# Editing a minibinder against a bacterial 4Fe-4S ferredoxin-type domain-containing protein

Target sequence: MNKKQKKALKESIKHWERMLKPENWQGRESPLGVHCLCCMTFVFCEGCPIQQYTEKTDCYGTPYYDAEEAWAVKDKAIFNKHGKKMVKLMKKILKEDY

Starting binder: QSFREAVEDQRKFYPDAVDYILDHFDRIEDFVLRNAPSARDINDLLRRVYTFLRDDLGVSELTAIEIIFTLRRVLHRLQ

Predicted structure:
């Protein structure tokens, strides 16, 4: 990964970790793309570290959509379950420097 | 499900983007329908829509990105 990709991935990890803190539940940040530096940096998924790792666009093959749906229906427990998986995936991508 | 109905369903996520799409619905839908057959995938189509929003409709960068994220959700649901 280049500097742009690493920065975007690191900031996305921080974004998801903030949402998982109980005091930040449904606060200023949401799972929507406008709150994610990966999505804002790679709007069309080209060069996105997650897309390059999963070989799928739009966060398919990740826990993203399960977490987003749980957030939309205000299910904190299910959101935390899939959000933690999302953080684990992104940290794995960062460690492997794919 | 119609394109208009699928856009309306996104209002809880992107209310301002949905309002813009519906205010300009005929132009945006026409552009999407004209360009979809030649697009390689949804993201290729959305890149063309982004250029259209920015260059032809004069939409700000942030608003155009929110519209693109809204349309991505719509197009995946209509597949």
């Amino acid at each position: 990964m280049n500097k742009k990709q690493k920065k975007a991935l690191k900031e996305s990890i921080k974004h998801w970790e903030r949402m998982l803190k109980p005091e930040n539940w449904q606060g200023r940040e949401s799972p929507l793309g406008v709150h994610c530096l990966c999505c804002m940096t790679f709007v069309f998924c080209e060069g996105c570290p997650i897309q390059q790792y999963t070989e799928k666009t739009d966060c398919y093959g990740t826990p993203y959509y399960d977490a987003e749906e749980a957030w939309a229906v205000k299910d904190k427990a299910i959101f935390n379950k899939h959000g933690k998986k999302m953080v684990k995936l992104m940290k794995k991508i960062l460690k492997e420097d794919y | 499900q119609s394109f208009r109905e699928a856009v309306e369903d996104q209002r809880k996520f992107y209310p301002d983007a949905v309002d813009y799409i519906l205010d300009h619905f005929d132009r945006i839908e026409d552009f999407v329908l004209r360009n979809a057959p030649s697009a390689r995938d949804i993201n290729d189509l959305l890149r063309r829509v982004y250029t259209f929003l920015r260059d032809d409709l004069g939409v700000s960068e942030l608003t155009a990105i929110e519209i693109i994220f809204t349309l991505r959700r719509v197009l995946h649901r209509l597949q």

Every effect on binding described here, like every structure, comes from computation rather than experiment.

## Trial 1: K12P and Y14W

The binder's K12, in helix 1, has no lasting target contact. Its loop residue Y14 rests against the target's L32 and V34 and hydrogen-bonds to the G33 backbone. Do K12P and Y14W reduce binding?

Prediction: Yes, they reduce it. The model cannot place the binder reliably, and either edit could be responsible.

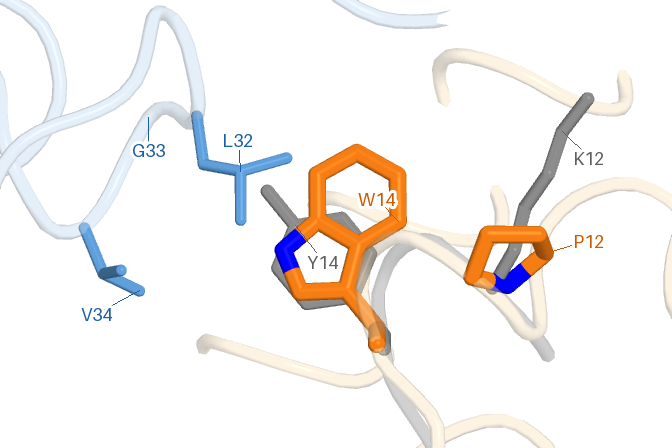
Y14W and K12P by the target's L32, G33 and V34, with old side chains gray, new ones orange and target residues blue. Only one of the repeated predictions is pictured each time, with dashes for its possible hydrogen bonds; the text follows the consensus of the predictions, so the two can differ.

## Trial 2: Y14W and S60D

The same swap beside the target's L32 and V34 now comes with S60D, at a binder loop position without steady target contact. Quick sanity check: gain, loss, or wash?

Prediction: Loss. Placement is again uncertain. Tryptophan is the shared suspect, though it has not been tested alone.

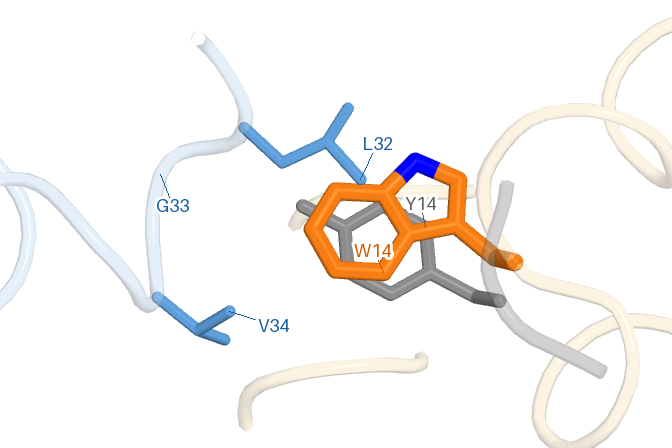
Y14W with the target's L32, G33 and V34.

## Trial 3: Y14R and F69Q

Y14R changes that loop contact again. F69Q replaces a ring in the binder's helix 4 that nestles among the target's G33, V34, C39, M40 and V43. What's the binding verdict?

Prediction: Unfavorable, with weaker binding. No dependable arrangement emerges. Losing both aromatic rings plausibly leaves these mostly nonpolar surfaces poorly covered.

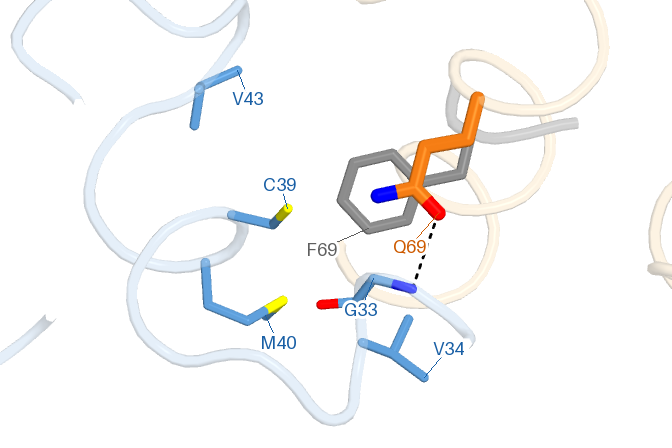
F69Q with the target's G33, V34, C39, M40 and V43.

## Trial 4: K12P and R72K

K12P alters the noncontacting helix 1 position. The binder's R72, in helix 4, forms a salt bridge with the target's D58 and a hydrogen bond to the V43 backbone. Is the K12P/R72K variant an improvement over the best design so far?

Prediction: Yes, an improvement, and both edits carry forward. K72 keeps arginine's interactions, as another long, positive side chain can. P12 makes no steady contact, and the binder's E66 leaves the target's V34. These contacts don't explain the gain.

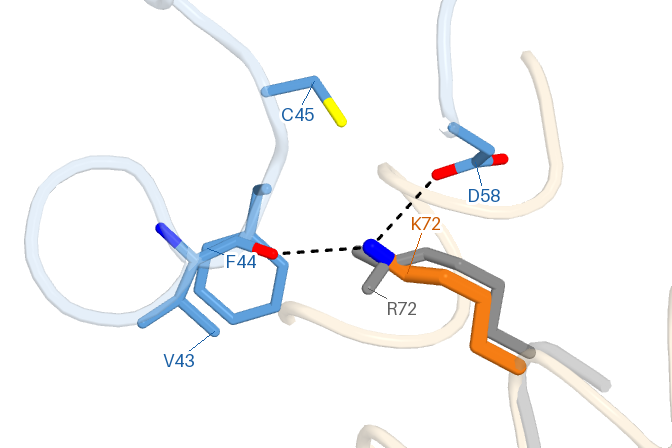
R72K with the target's V43, F44, C45 and D58.

## Trial 5: R47E and R73N

The binder's R47, in helix 3, lies against the target's F44 and pairs with E46. Its R73, in helix 4, pairs with the target's E68. Do R47E and R73N reduce binding?

Prediction: Yes, they reduce it. The binder finds no convincing position. Neither replacement can form the old salt bridge, and E47 may repel the target's E46.

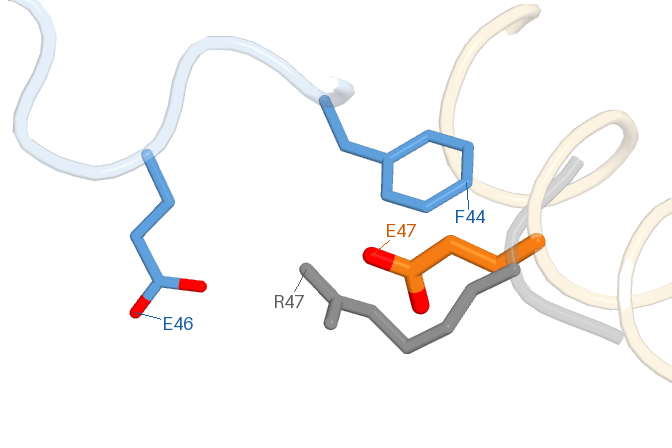
R47E with the target's F44 and E46.

## Trial 6: Y14W

The binder, now carrying P12 and K72, takes Y14W alone at the contact with the target's L32, G33 and V34. Gain, loss, or wash?

Prediction: Loss. The complex is poorly defined. In this background, the larger ring may not fit where tyrosine does.

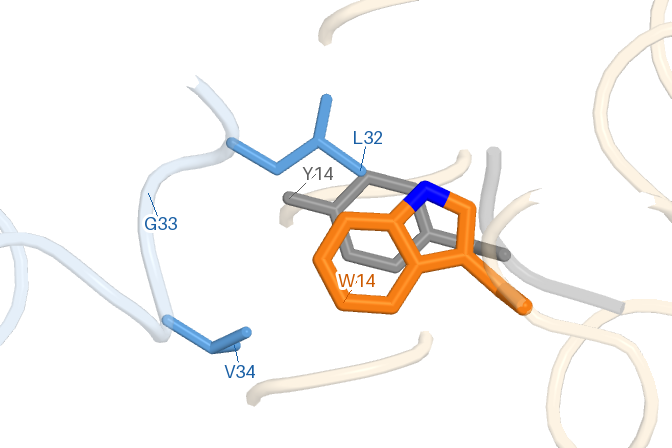
Y14W beside the target's L32, G33 and V34.

## Trial 7: Y14V

Y14V puts a small, branched side chain where the binder's tyrosine meets the target's L32, G33 and V34. What's the binding verdict?

Prediction: Unfavorable, with weaker binding. V14 only grazes L32, although the binder's F13 picks up the target's W71. Valine seems too short to cover the patch and cannot supply tyrosine's side-chain hydrogen bond.

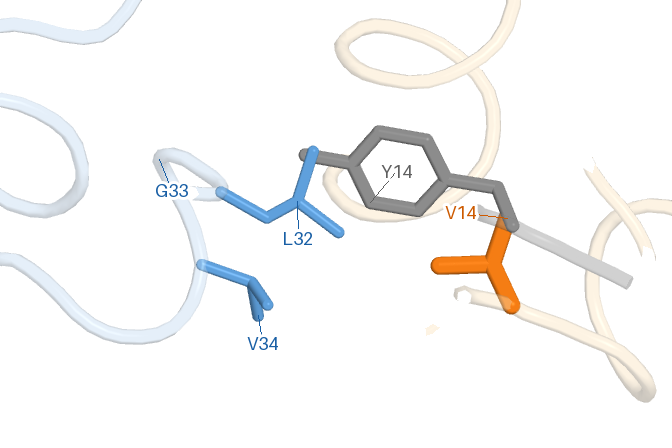
Y14V with the target's L32, G33 and V34.

## Trial 8: L46K and F69L

The binder's L46, in helix 3, leans on the target's F44, while its F69 covers the patch around C39 and M40. Is L46K/F69L an improvement over the best design so far?

Prediction: No, it's a large step backward. The model settles on no clear complex. A charge beside F44 and the loss of a flat ring could each contribute.

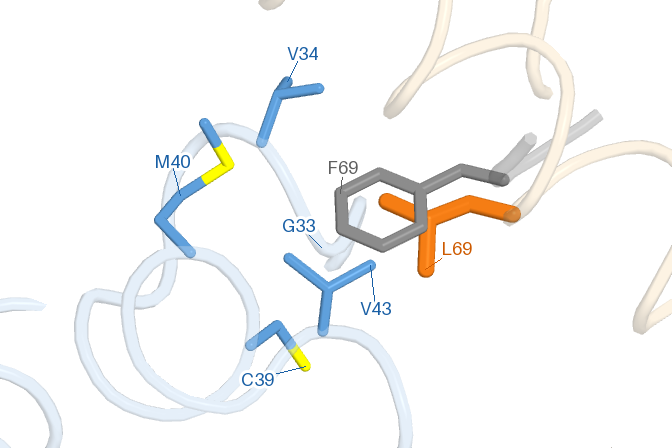
F69L with the target's G33, V34, C39, M40 and V43.

## Trial 9: Q10S and Y14W

Q10S shortens a side chain in the binder's helix 1 that has no regular target contact. Y14W enlarges the ring against the target's L32 and V34. Does the pair reduce binding?

Prediction: No, it greatly increases it, and both edits carry forward. W14 loses the G33 hydrogen bond but spans the target's L32, V34 and H35. The binder's P12 now meets W71 and its F13 adds P31 and E68, while its Y50 leaves F44.

Y14W alone loses in this same background, so Q10S makes the difference despite having no steady target contact. Perhaps the smaller serine lets the helix end and loop settle around tryptophan. Q10S alone remains untested.

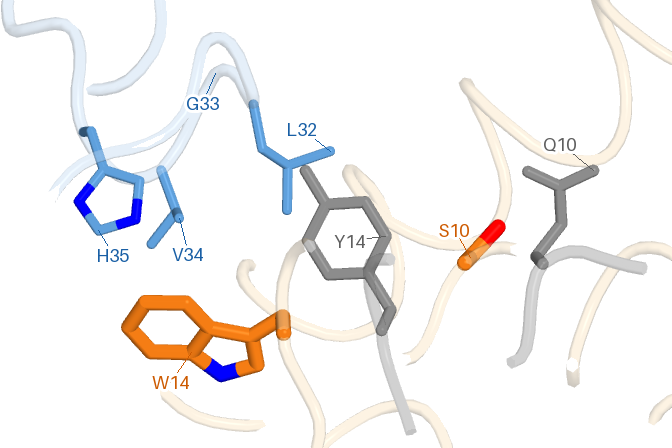
Y14W and Q10S with the target's L32, G33, V34 and H35.

## Trial 10: F13K

The binder's F13, in helix 1, sits among the target's P31, L32, E68, W71 and A72. Quick sanity check on F13K: gain, loss, or wash?

Prediction: A large loss. The binder has no trustworthy placement. Even with E68 nearby, a flexible, charged lysine is probably a poor substitute for a ring in this largely hydrophobic site.

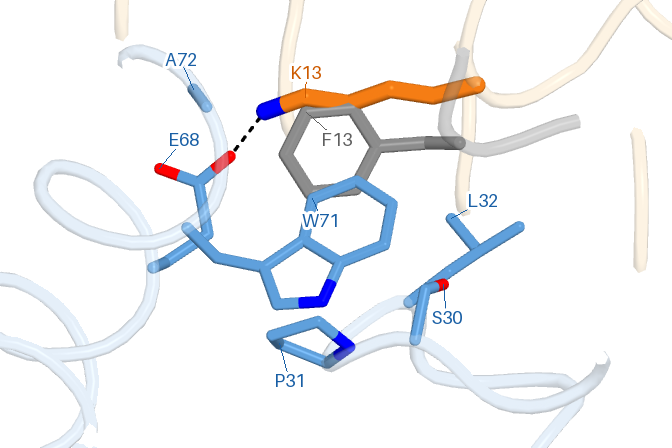
F13K with the target's S30, P31, L32, E68, W71 and A72.

## Trial 11: N43D and K72S

The binder's N43, in helix 3, touches the target's F44 and hydrogen-bonds to D58, which is also the salt-bridge partner of the binder's K72. What's the binding verdict on N43D with K72S?

Prediction: Strongly unfavorable, with much weaker binding. D43 puts a negative charge near D58, and S72 makes no steady contact. The binder's H76 and Q79 lose their hydrogen bonds to D58 and Y60, respectively. Repulsion and the missing salt bridge probably outweigh the contacts gained elsewhere.

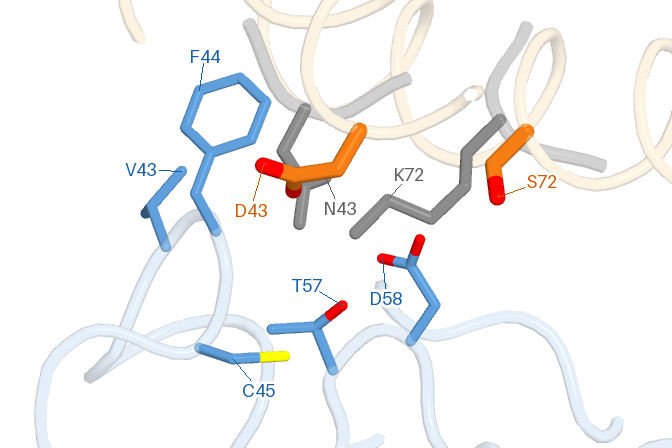
N43D and K72S with the target's V43, F44, C45, T57 and D58.

## Trial 12: R47W and K72M

The binder's R47 and K72 form salt bridges with the target's E46 and D58, and R47 also touches F44. Is R47W/K72M an improvement over the best design so far?

Prediction: No, it's a big step backward. The docking becomes uncertain. Hydrophobic bulk apparently cannot replace the charge pairing, though the two edits' effects can't be separated.

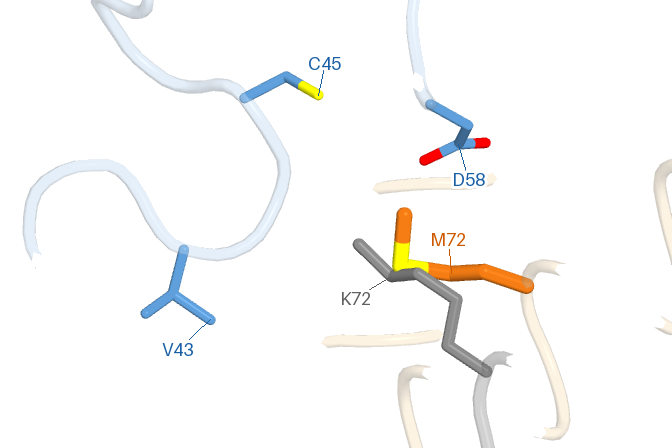
K72M with the target's V43, C45 and D58.

## Trial 13: I42G and R77F

The binder's I42, in helix 3, just brushes the target's D58. Its R77, in helix 4, forms a salt bridge with the target's E69. Do I42G and R77F reduce binding?

Prediction: Yes, sharply. No reliable binding mode appears. Glycine may destabilize helix 3, and phenylalanine cannot keep the salt bridge.

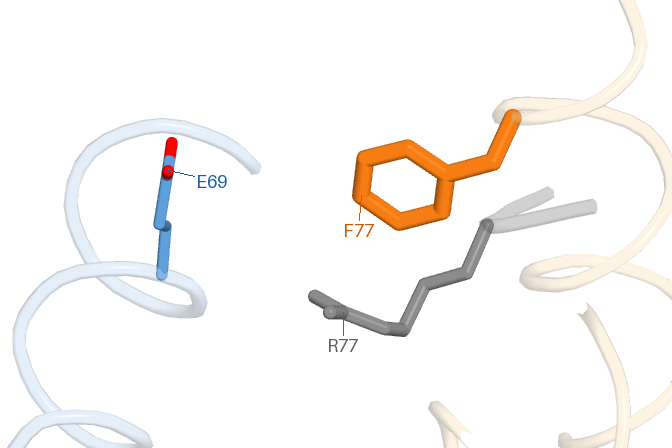
R77F with the target's E69.

## Trial 14: F69H

The binder's F69 now contacts the target's L32, G33, C39, M40 and V43. F69H offers a smaller, more polar ring. Gain, loss, or wash?

Prediction: Gain, and H69 carries forward. It sits against G33, V34 and C39 and hydrogen-bonds to the C39 backbone. The binder's Y50 and E66 regain F44 and V34, and its F13 backbone hydrogen-bonds to S30. Histidine probably suits the site because it keeps a flat ring while also engaging the target's backbone.

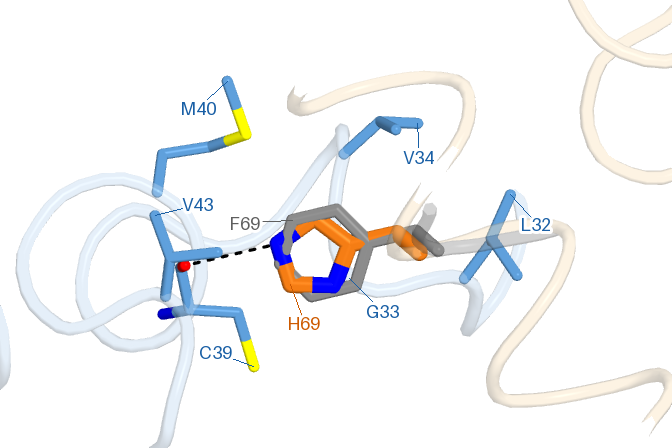
F69H with the target's L32, G33, V34, C39, M40 and V43.

## Trial 15: W14Y and R47Y

The binder's W14 covers the target's L32, V34 and H35, and its R47 engages F44 and E46. What's the binding verdict on W14Y with R47Y?

Prediction: Strongly unfavorable, with much weaker binding. The model cannot position the binder with confidence. Reduced coverage around H35, the loss of E46's charge partner, or both may be responsible.

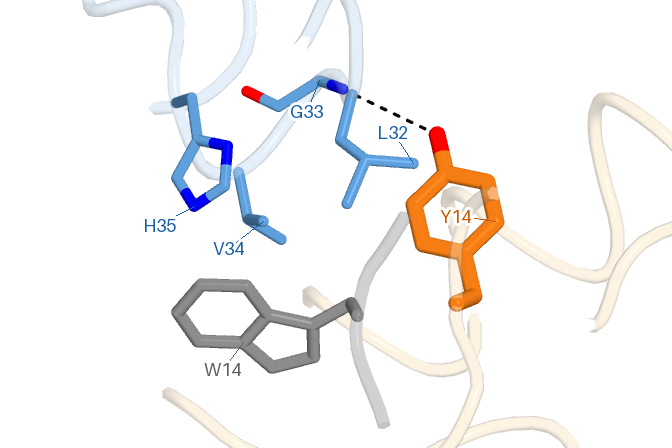
W14Y with the target's L32, G33, V34 and H35.

## Trial 16: K72L

The binder's K72 bonds to the target's V43 backbone and pairs with D58. Is K72L an improvement over the best design so far?

Prediction: No, it's a major step backward. The complex loses its definition. Leucine can make neither interaction, and this lone edit supports what the serine and methionine variants suggest: the position needs a long, positive side chain.

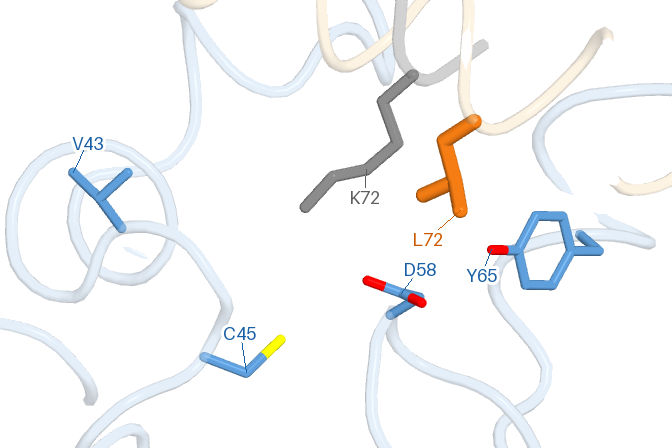
K72L with the target's V43, C45, D58 and Y65.

## Trial 17: N43M and I68M

The binder's N43 hydrogen-bonds to the target's D58 and the F44 backbone. Its I68, in helix 4, skims V43 and F44. Do N43M and I68M reduce binding?

Prediction: Yes, they reduce it. Both methionines touch F44, M43 also meets D58, and the binder's H76 gains a hydrogen bond to the target's Y65. Asparagine's hydrogen bonds are gone, which may cost more than the added packing returns.

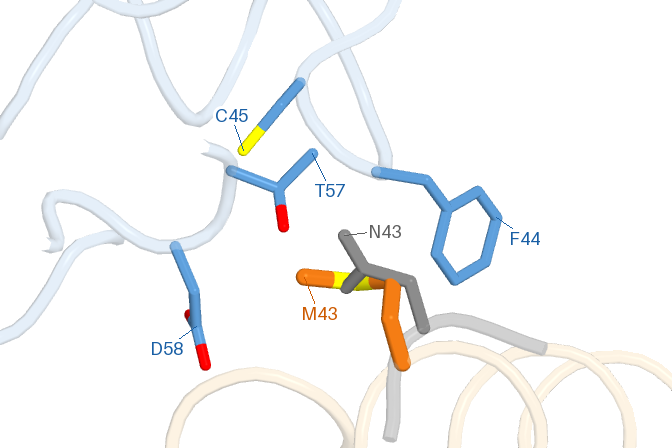
N43M with the target's F44, C45, T57 and D58.

## Trial 18: W14Y and I42E

W14Y shrinks the binder's ring on the target's L32, V34 and H35. I42E changes the binder residue that lightly touches D58. Gain, loss, or wash?

Prediction: A large loss. No credible placement emerges. E42 may repel D58, and tyrosine may cover its patch less well in this background.

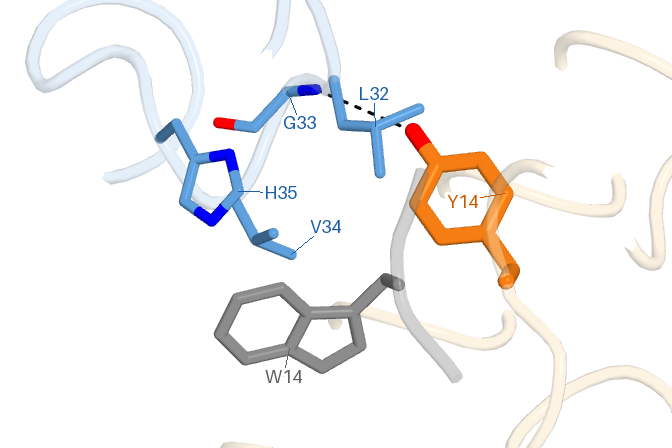
W14Y beside the target's L32, G33, V34 and H35.

## The best design overall

The design from trial 14 carries Q10S, K12P, Y14W, F69H and R72K. It has a confidently modelled interface and is predicted to bind far better than the starting binder.

Final binder: QSFREAVEDSRPFWPDAVDYILDHFDRIEDFVLRNAPSARDINDLLRRVYTFLRDDLGVSELTAIEIIHTLKRVLHRLQ

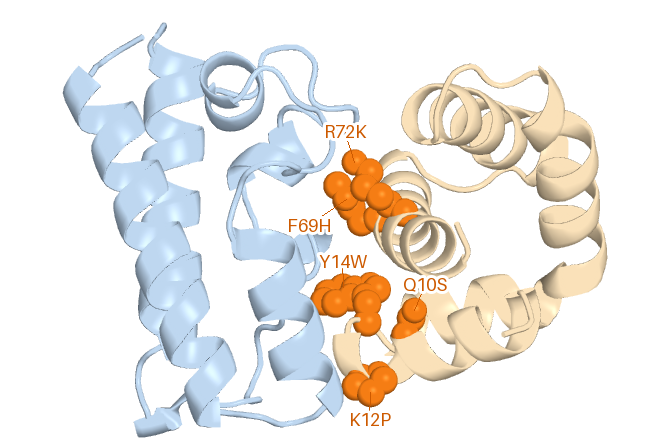
The whole final complex, with the target pale blue, the binder pale orange and side chains that differ from the start as orange spheres.

## What this target wants from a binder

The predictions favor aromatic rings around the target's L32: binder F13 toward P31, W71 and A72, and W14 across V34 and H35. Tryptophan pays off here only alongside S10. At binder position 69, they favor histidine, a ring that can hydrogen-bond to the target's C39 backbone.

Around the target's D58, they favor a long positive side chain at binder position 72, with hydrogen bonds from N43 and H76. The binder's R47 and R73 supply salt bridges to the target's E46 and E68. Nonpolar contact comes from binder L46 and Y50 against F44, and from binder I65 against M40 and V43.

The clearest things to avoid in the binder are lysine at 13, valine at 14 and leucine at 72. Paired edits also argue, less directly, against placing acidic residues near the target's D58 or E46, or trading salt bridges and hydrogen bonds for hydrophobic bulk.